Engineer: The target is ubiquitin-related modifier 1 homolog: MNSELEITLNFSGGAELLFGKIKLHTVKLPSQETWCMKKLLVWIKENLLKERPELFLQGGTVRPGILVLVNNADWELVGQLDYNLQNKDEIVFISTLHGG

The starting design is an 80-residue minibinder: PPGETPEERRERNALISADLSDLAVSFREVVEEGNPAAVRVLKRYILSDIRAYLRMPHLTPEVLRQIRELLDLVLAVEDQ

Where do they meet?

Analyst: The binder lays two helices across the target's strands and C-terminal tail. Helix 1 runs along target Ser12 to Gly14, Lys23 and the tail from Ser95 to Gly99, making many polar contacts. Helix 2 covers target Leu67, Leu69 and Ile94, a hydrophobic patch, and reaches Asn72. All structures and outcomes here are a model's predictions, plausible but unverified by measurement.

Engineer: The first trial is A38M. What happens?

Analyst: It is predicted to be very harmful. Binder Ala38 sits against target Ile94, and with methionine the model cannot place the binder reliably. The spot probably has too little room for a long side chain.

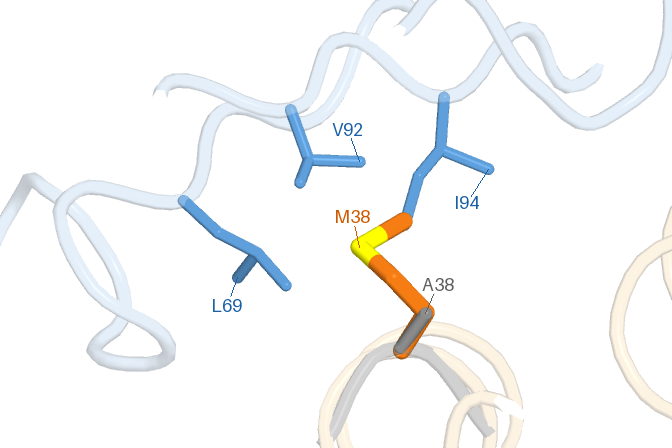
A38M is overlaid on the parent's pose near target Leu69, Val92 and Ile94, with the old side chain gray, the new one orange and target residues blue. Here and below, any dashes link polar atoms that lie close in one sampled model; the text counts only contacts that most of the models share.

Engineer: What about A37S with A38V?

Analyst: The calculation strongly disfavors the pair. Binder Ser37 adds a hydrogen bond to target Asn72, and Val38 still touches target Ile94. However, binder Glu29 loses its bonds to target Gly14 and His98, while binder Glu33 gains one to target Gly13. Extra bulk on helix 2 may shift how helix 1 sits.

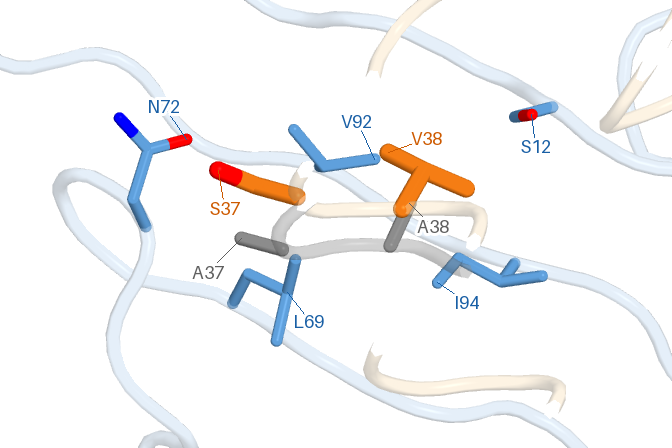
A38V and A37S are shown with target Ser12, Leu69, Asn72, Val92 and Ile94.

Engineer: And S26Q with A37H?

Analyst: That variant is far inferior by the score, and its placement is uncertain. Binder Ser26 normally hydrogen-bonds to target His98 and the backbone of Gly13 and Ser95, while binder Ala37 rests against target Asn72. Either larger replacement could crowd a close fit.

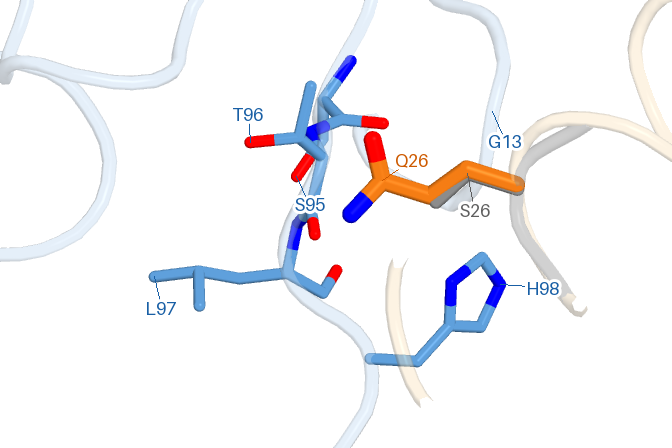
S26Q is overlaid on the parent's pose beside target Gly13 and Ser95 to His98.

Engineer: How does E33Q fare?

Analyst: It is predicted to impair binding. Binder Glu33 hydrogen-bonds to target Ser12 and forms a salt bridge with target Lys23. Glutamine bonds to target Asn10 and Ser12 and avoids the like charge of target Glu16, but gives up the salt bridge. That charge pairing seems to be worth more.

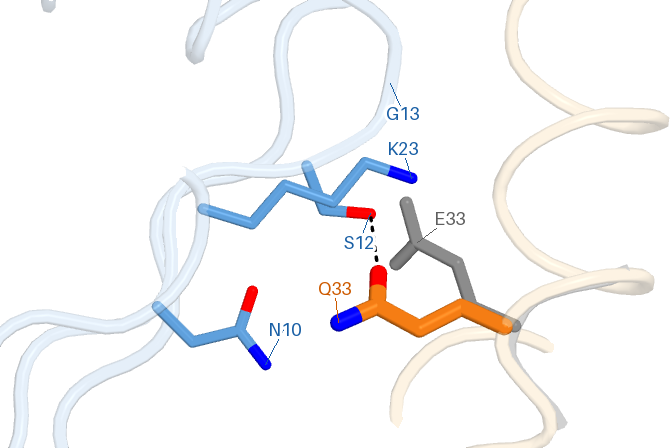
E33Q is shown with target Asn10, Ser12, Gly13 and Lys23.

Engineer: Next come D22W and L42V.

Analyst: Together they are predicted to do considerable harm. Binder Asp22 touches target Leu97 and His98 and bonds to the Gly99 backbone, whereas tryptophan keeps only the His98 contact. Binder Ser26 and Glu29 also lose hydrogen bonds. Binder Val42 meets target Leu67 and Ile94 more closely than leucine does, so disruption along the tail is a plausible cause, though neither edit is isolated.

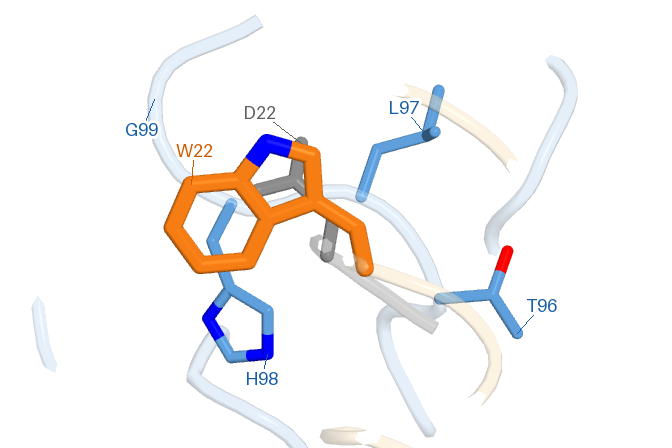
D22W is shown beside target Thr96 to Gly99.

Engineer: What do E29S, A37H and A38M do together?

Analyst: They are heavily disfavored by the calculation, and no dependable complex emerges. Serine may be too short for binder Glu29's bonds to target Gly14 and His98. But A38M is damaging alone, so this says little about the other two edits.

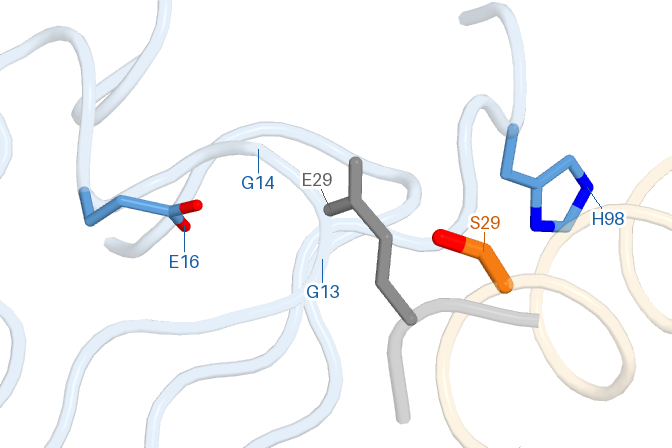
E29S is shown with target Gly13, Gly14, Glu16 and His98.

Engineer: And L23Y with Y45M?

Analyst: The pair is predicted to impair binding severely. In the parent sequence, binder Leu23 and Tyr45 both touch target Thr96, and Tyr45 also covers target Leu67. The variant has no clear binding position, so contacts cannot tell us whether the added ring or the removed one matters.

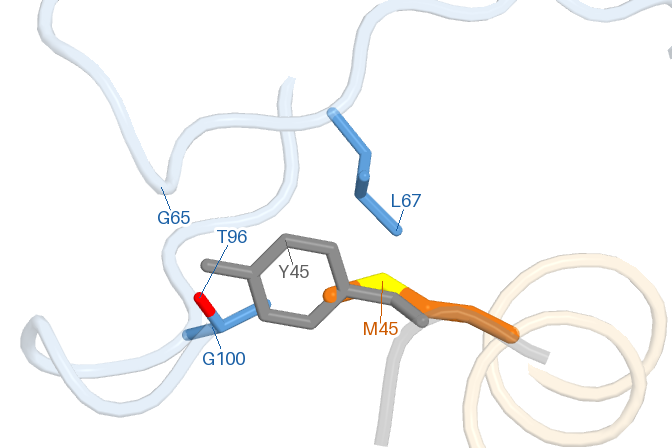
Y45M is shown with target Gly65, Leu67, Thr96 and Gly100.

Engineer: How about V25A with Y45H?

Analyst: These are predicted to be harmless, with no real gain, so the parent sequence stays. Binder Ala25 still touches target His98, and binder His45 keeps tyrosine's contacts with target Leu67 and Thr96. A smaller ring apparently covers that surface adequately.

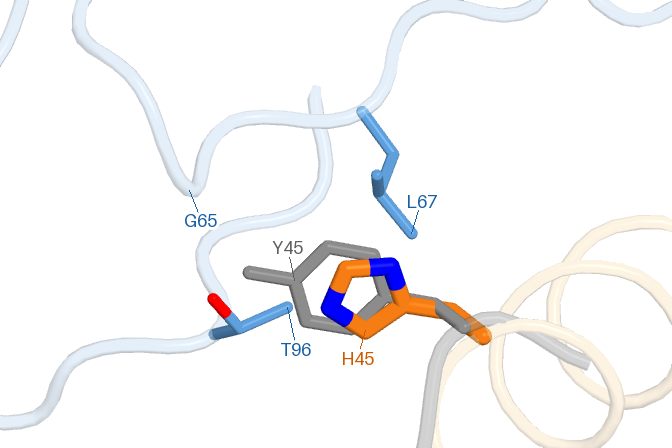
Y45H is shown with target Gly65, Leu67 and Thr96.

Engineer: The next trial combines D22G, L23M and V39I.

Analyst: It is about level by the score and is not kept. Binder Gly22 and Met23 only graze the target's tail, binder Ser26 loses its bond to target His98, and binder position 39 makes no lasting contact either way. These particular tail contacts seem dispensable.

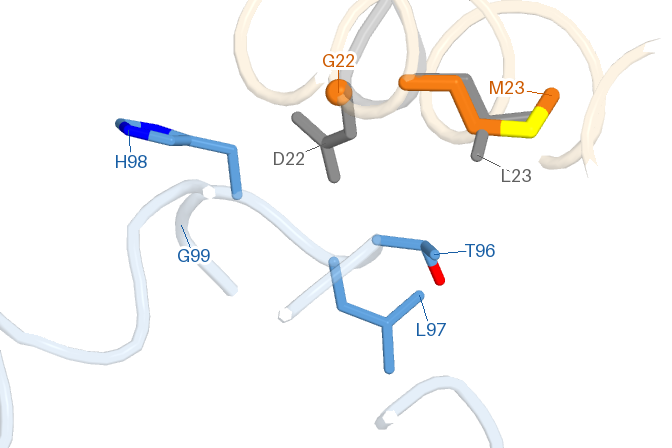
D22G and L23M are shown beside target Thr96 to Gly99.

Engineer: What about V25I, A38Q and V41I?

Analyst: The calculation disfavors them by a wide margin. Binder Ile25 still touches target His98, Gln38 spreads over target Leu69, Val92 and Ile94, and Ile41 reaches target Leu67 and Asp74 as well as Leu69. Binder Asn35 gains a bond to target Asn72, but binder Glu33 lets go of target Ser12. A polar amide on a hydrophobic patch may be costly, and this is another enlargement at binder position 38.

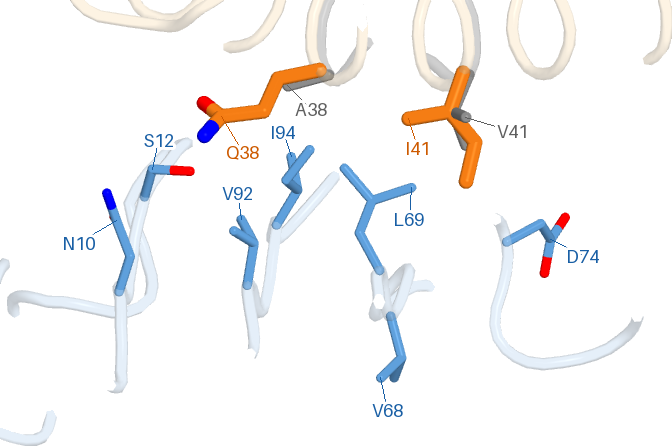
V41I and A38Q are shown with target Asn10, Ser12, Leu69, Asp74, Val92 and Ile94.

Engineer: What does E29D do?

Analyst: It is predicted to improve binding, and the variant becomes the parent sequence. Binder Glu29 bonds to target Gly14 and His98. The shorter aspartate instead nestles against target Gly13, bonds to its backbone and forms a salt bridge with target Lys23, although it stays near the negative Glu16. Binder Glu33 also gains a bond to target Asn10. The shorter reach appears to suit this loop.

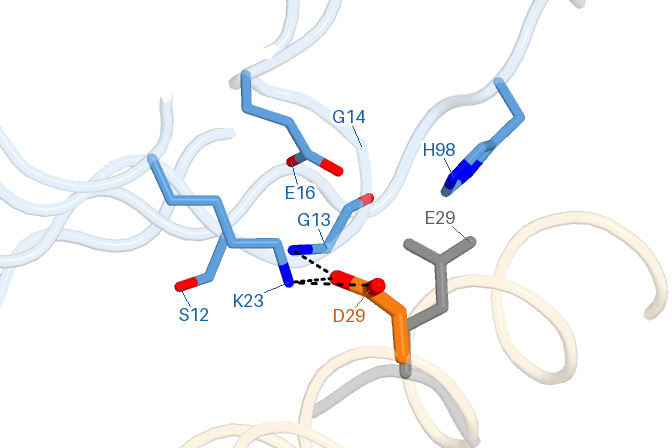
E29D is shown with target Ser12 to Gly14, Glu16, Lys23 and His98.

Engineer: On that parent, how do E33D, V41L and R55A fare?

Analyst: The variant is superior by the score, and all three carry forward. Binder Asp33 drops the bond to target Asn10 but keeps the Ser12 bond and the Lys23 salt bridge. Binder Val41 touches only target Leu69, while leucine also reaches Leu67 and Asp74. Binder position 55 has no steady contact. Better hydrophobic coverage is a reasonable explanation, but no edit can be credited separately.

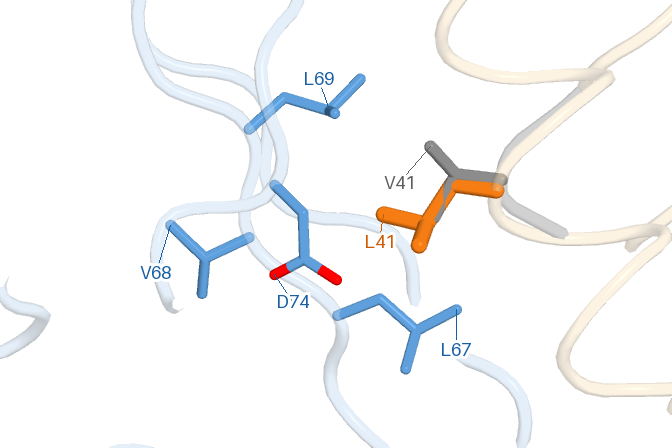
V41L is shown with target Leu67, Val68, Leu69 and Asp74.

Engineer: And L23F?

Analyst: It is predicted to be harmless but no better, so leucine stays. Binder Phe23 leans on target Thr96 just as leucine does, and the ring finds no additional partner.

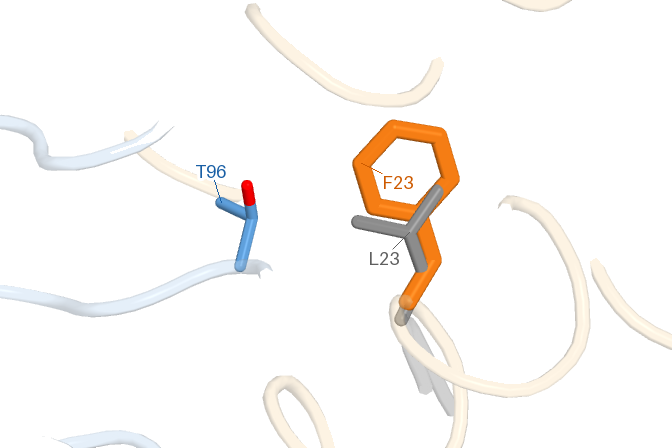
L23F is shown beside target Thr96.

Engineer: What about A37S alone?

Analyst: The calculation is essentially indifferent, and the parent sequence stands. Like alanine, binder Ser37 touches target Asn72, this time without a hydrogen bond. That points toward A38V as the trouble in the earlier pair, although the parent has changed since.

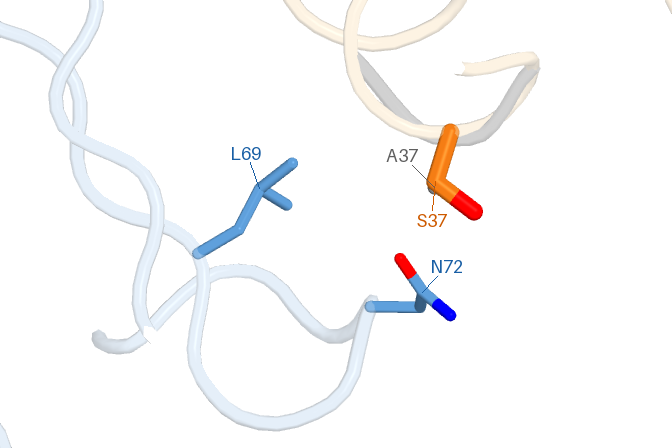
A37S is shown with target Leu69 and Asn72.

Engineer: Now take A37S with L41M and L42F.

Analyst: This combination is predicted to be harmful. Binder Ser37 and Met41 keep their predecessors' partners, while Phe42 presses on target Ile94 and Thr96, which leucine only brushes. Binder Ser26 gains contact with target Thr96, and binder Asp22 loses a bond to the target His98 backbone. Since A37S alone is neutral, the ring may be displacing the tail, or methionine may fit less well than leucine.

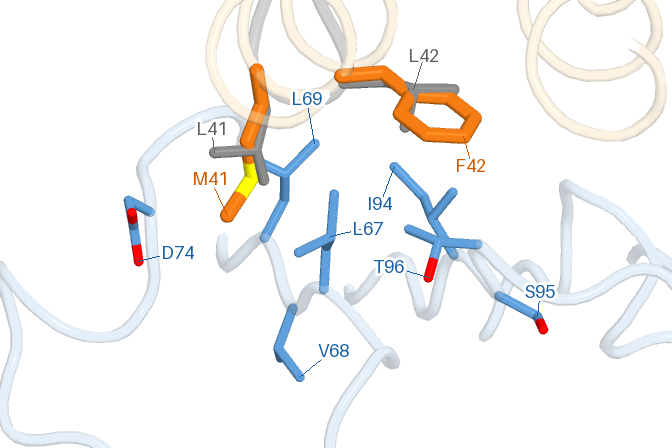
L41M and L42F are shown with target Leu67 to Leu69, Asp74 and Ile94 to Thr96.

Engineer: How do D33Y, L42V and Y45F turn out?

Analyst: They are much inferior by the score, with no trustworthy docked structure. Tyrosine cannot reproduce binder Asp33's salt bridge to target Lys23, which echoes E33Q. Still, L42V also appears in an earlier poor variant, and Y45F alters the ring over target Leu67 and Thr96, so the cause is unresolved.

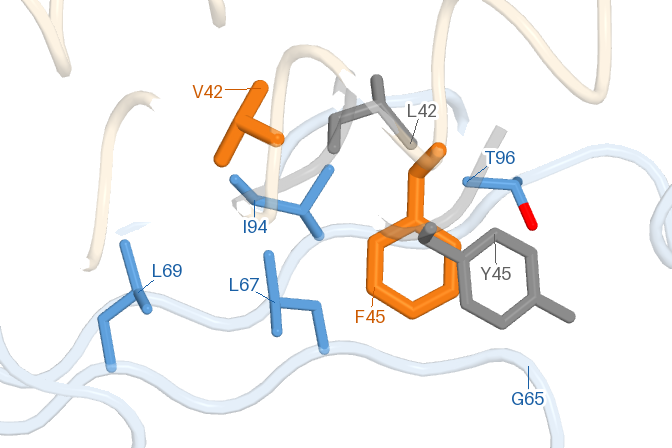
Y45F and L42V are shown with target Gly65, Leu67, Leu69, Ile94 and Thr96.

Engineer: What about F27L with D29N?

Analyst: The pair is predicted to be helpful, and both edits join the parent sequence. Binder Asn29 keeps aspartate's hold on target Gly13 and trades the salt bridge for hydrogen bonds to target Ser12, Glu16 and Lys23. An amide can both donate and accept, so it can partner the glutamate that aspartate would repel. Binder Val30 also settles onto target Ser12 and Ile94. Binder position 27 has no regular target contact, but F27L could contribute by changing how the helices fit together.

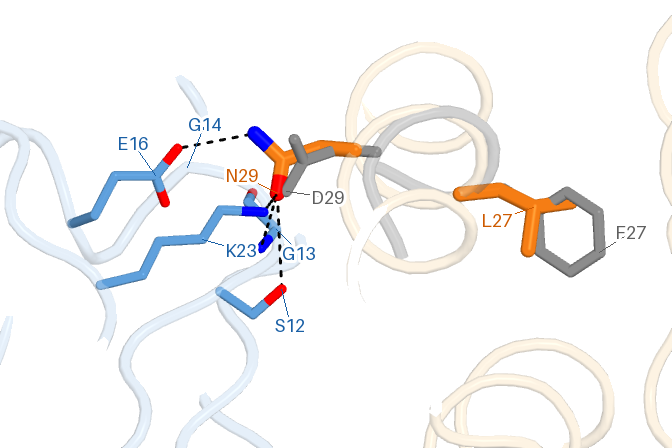
D29N and F27L are shown with target Ser12 to Gly14, Glu16 and Lys23.

Engineer: And V25T?

Analyst: It is predicted to leave binding about the same and is not adopted. Binder Thr25 is similar in shape to valine and touches target His98 likewise, with no new bond from its hydroxyl.

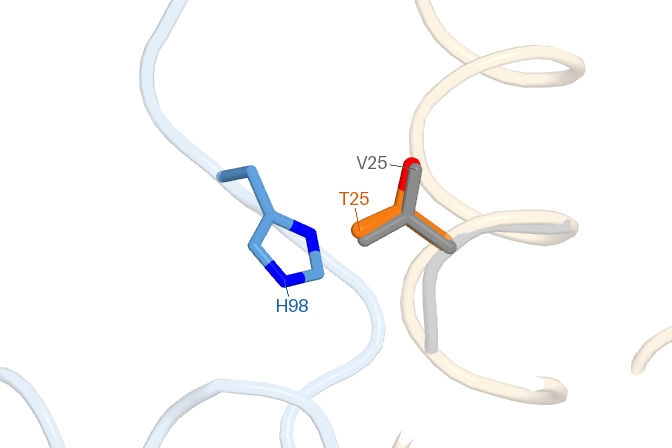
V25T is shown beside target His98.

Engineer: Which design comes out best overall?

Analyst: The one carrying F27L, E29N (by way of aspartate), E33D, V41L and R55A. It is far superior to the start by the score, and its interface is modelled with confidence. Its sequence is: PPGETPEERRERNALISADLSDLAVSLRNVVEDGNPAAVRLLKRYILSDIRAYLAMPHLTPEVLRQIRELLDLVLAVEDQ

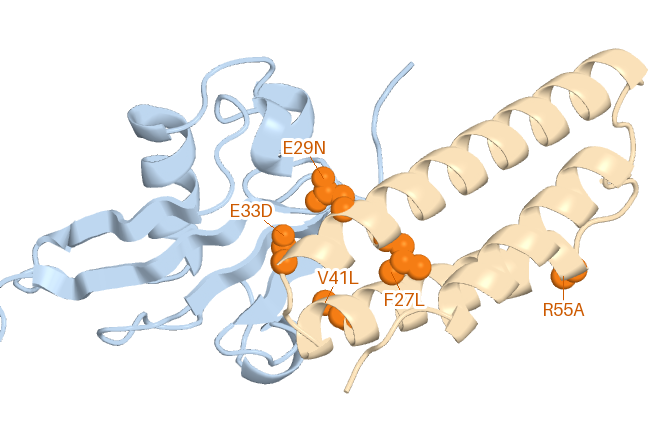
The final complex is shown with the target pale blue, the binder pale orange and side chains that differ from the start as orange spheres.

Engineer: So what does this target want from a binder?

Analyst: On helix 1, the predictions favor short polar side chains. Binder Ser26 bonds to the backbone of target Gly13 and Ser95, Asn29 links target Ser12, Gly13, Glu16 and Lys23, and an acid at binder position 33 pairs with target Lys23.

Over target Leu67, Leu69 and Ile94, they favor moderately sized hydrophobic residues, namely binder Val30, Leu41 and Leu42, with a tyrosine or histidine ring at binder position 45. Small residues suit binder positions 37 and 38, with alanine or serine at the former and alanine at the latter. Binder positions 22, 23 and 25, along the tail, tolerate several substitutions without gain.

The predictions argue most clearly against enlarging binder Ala38 or removing the negative charge at position 33. Larger residues at binder positions 22, 26, 37 and 42 also look risky, though that evidence comes only from combined edits.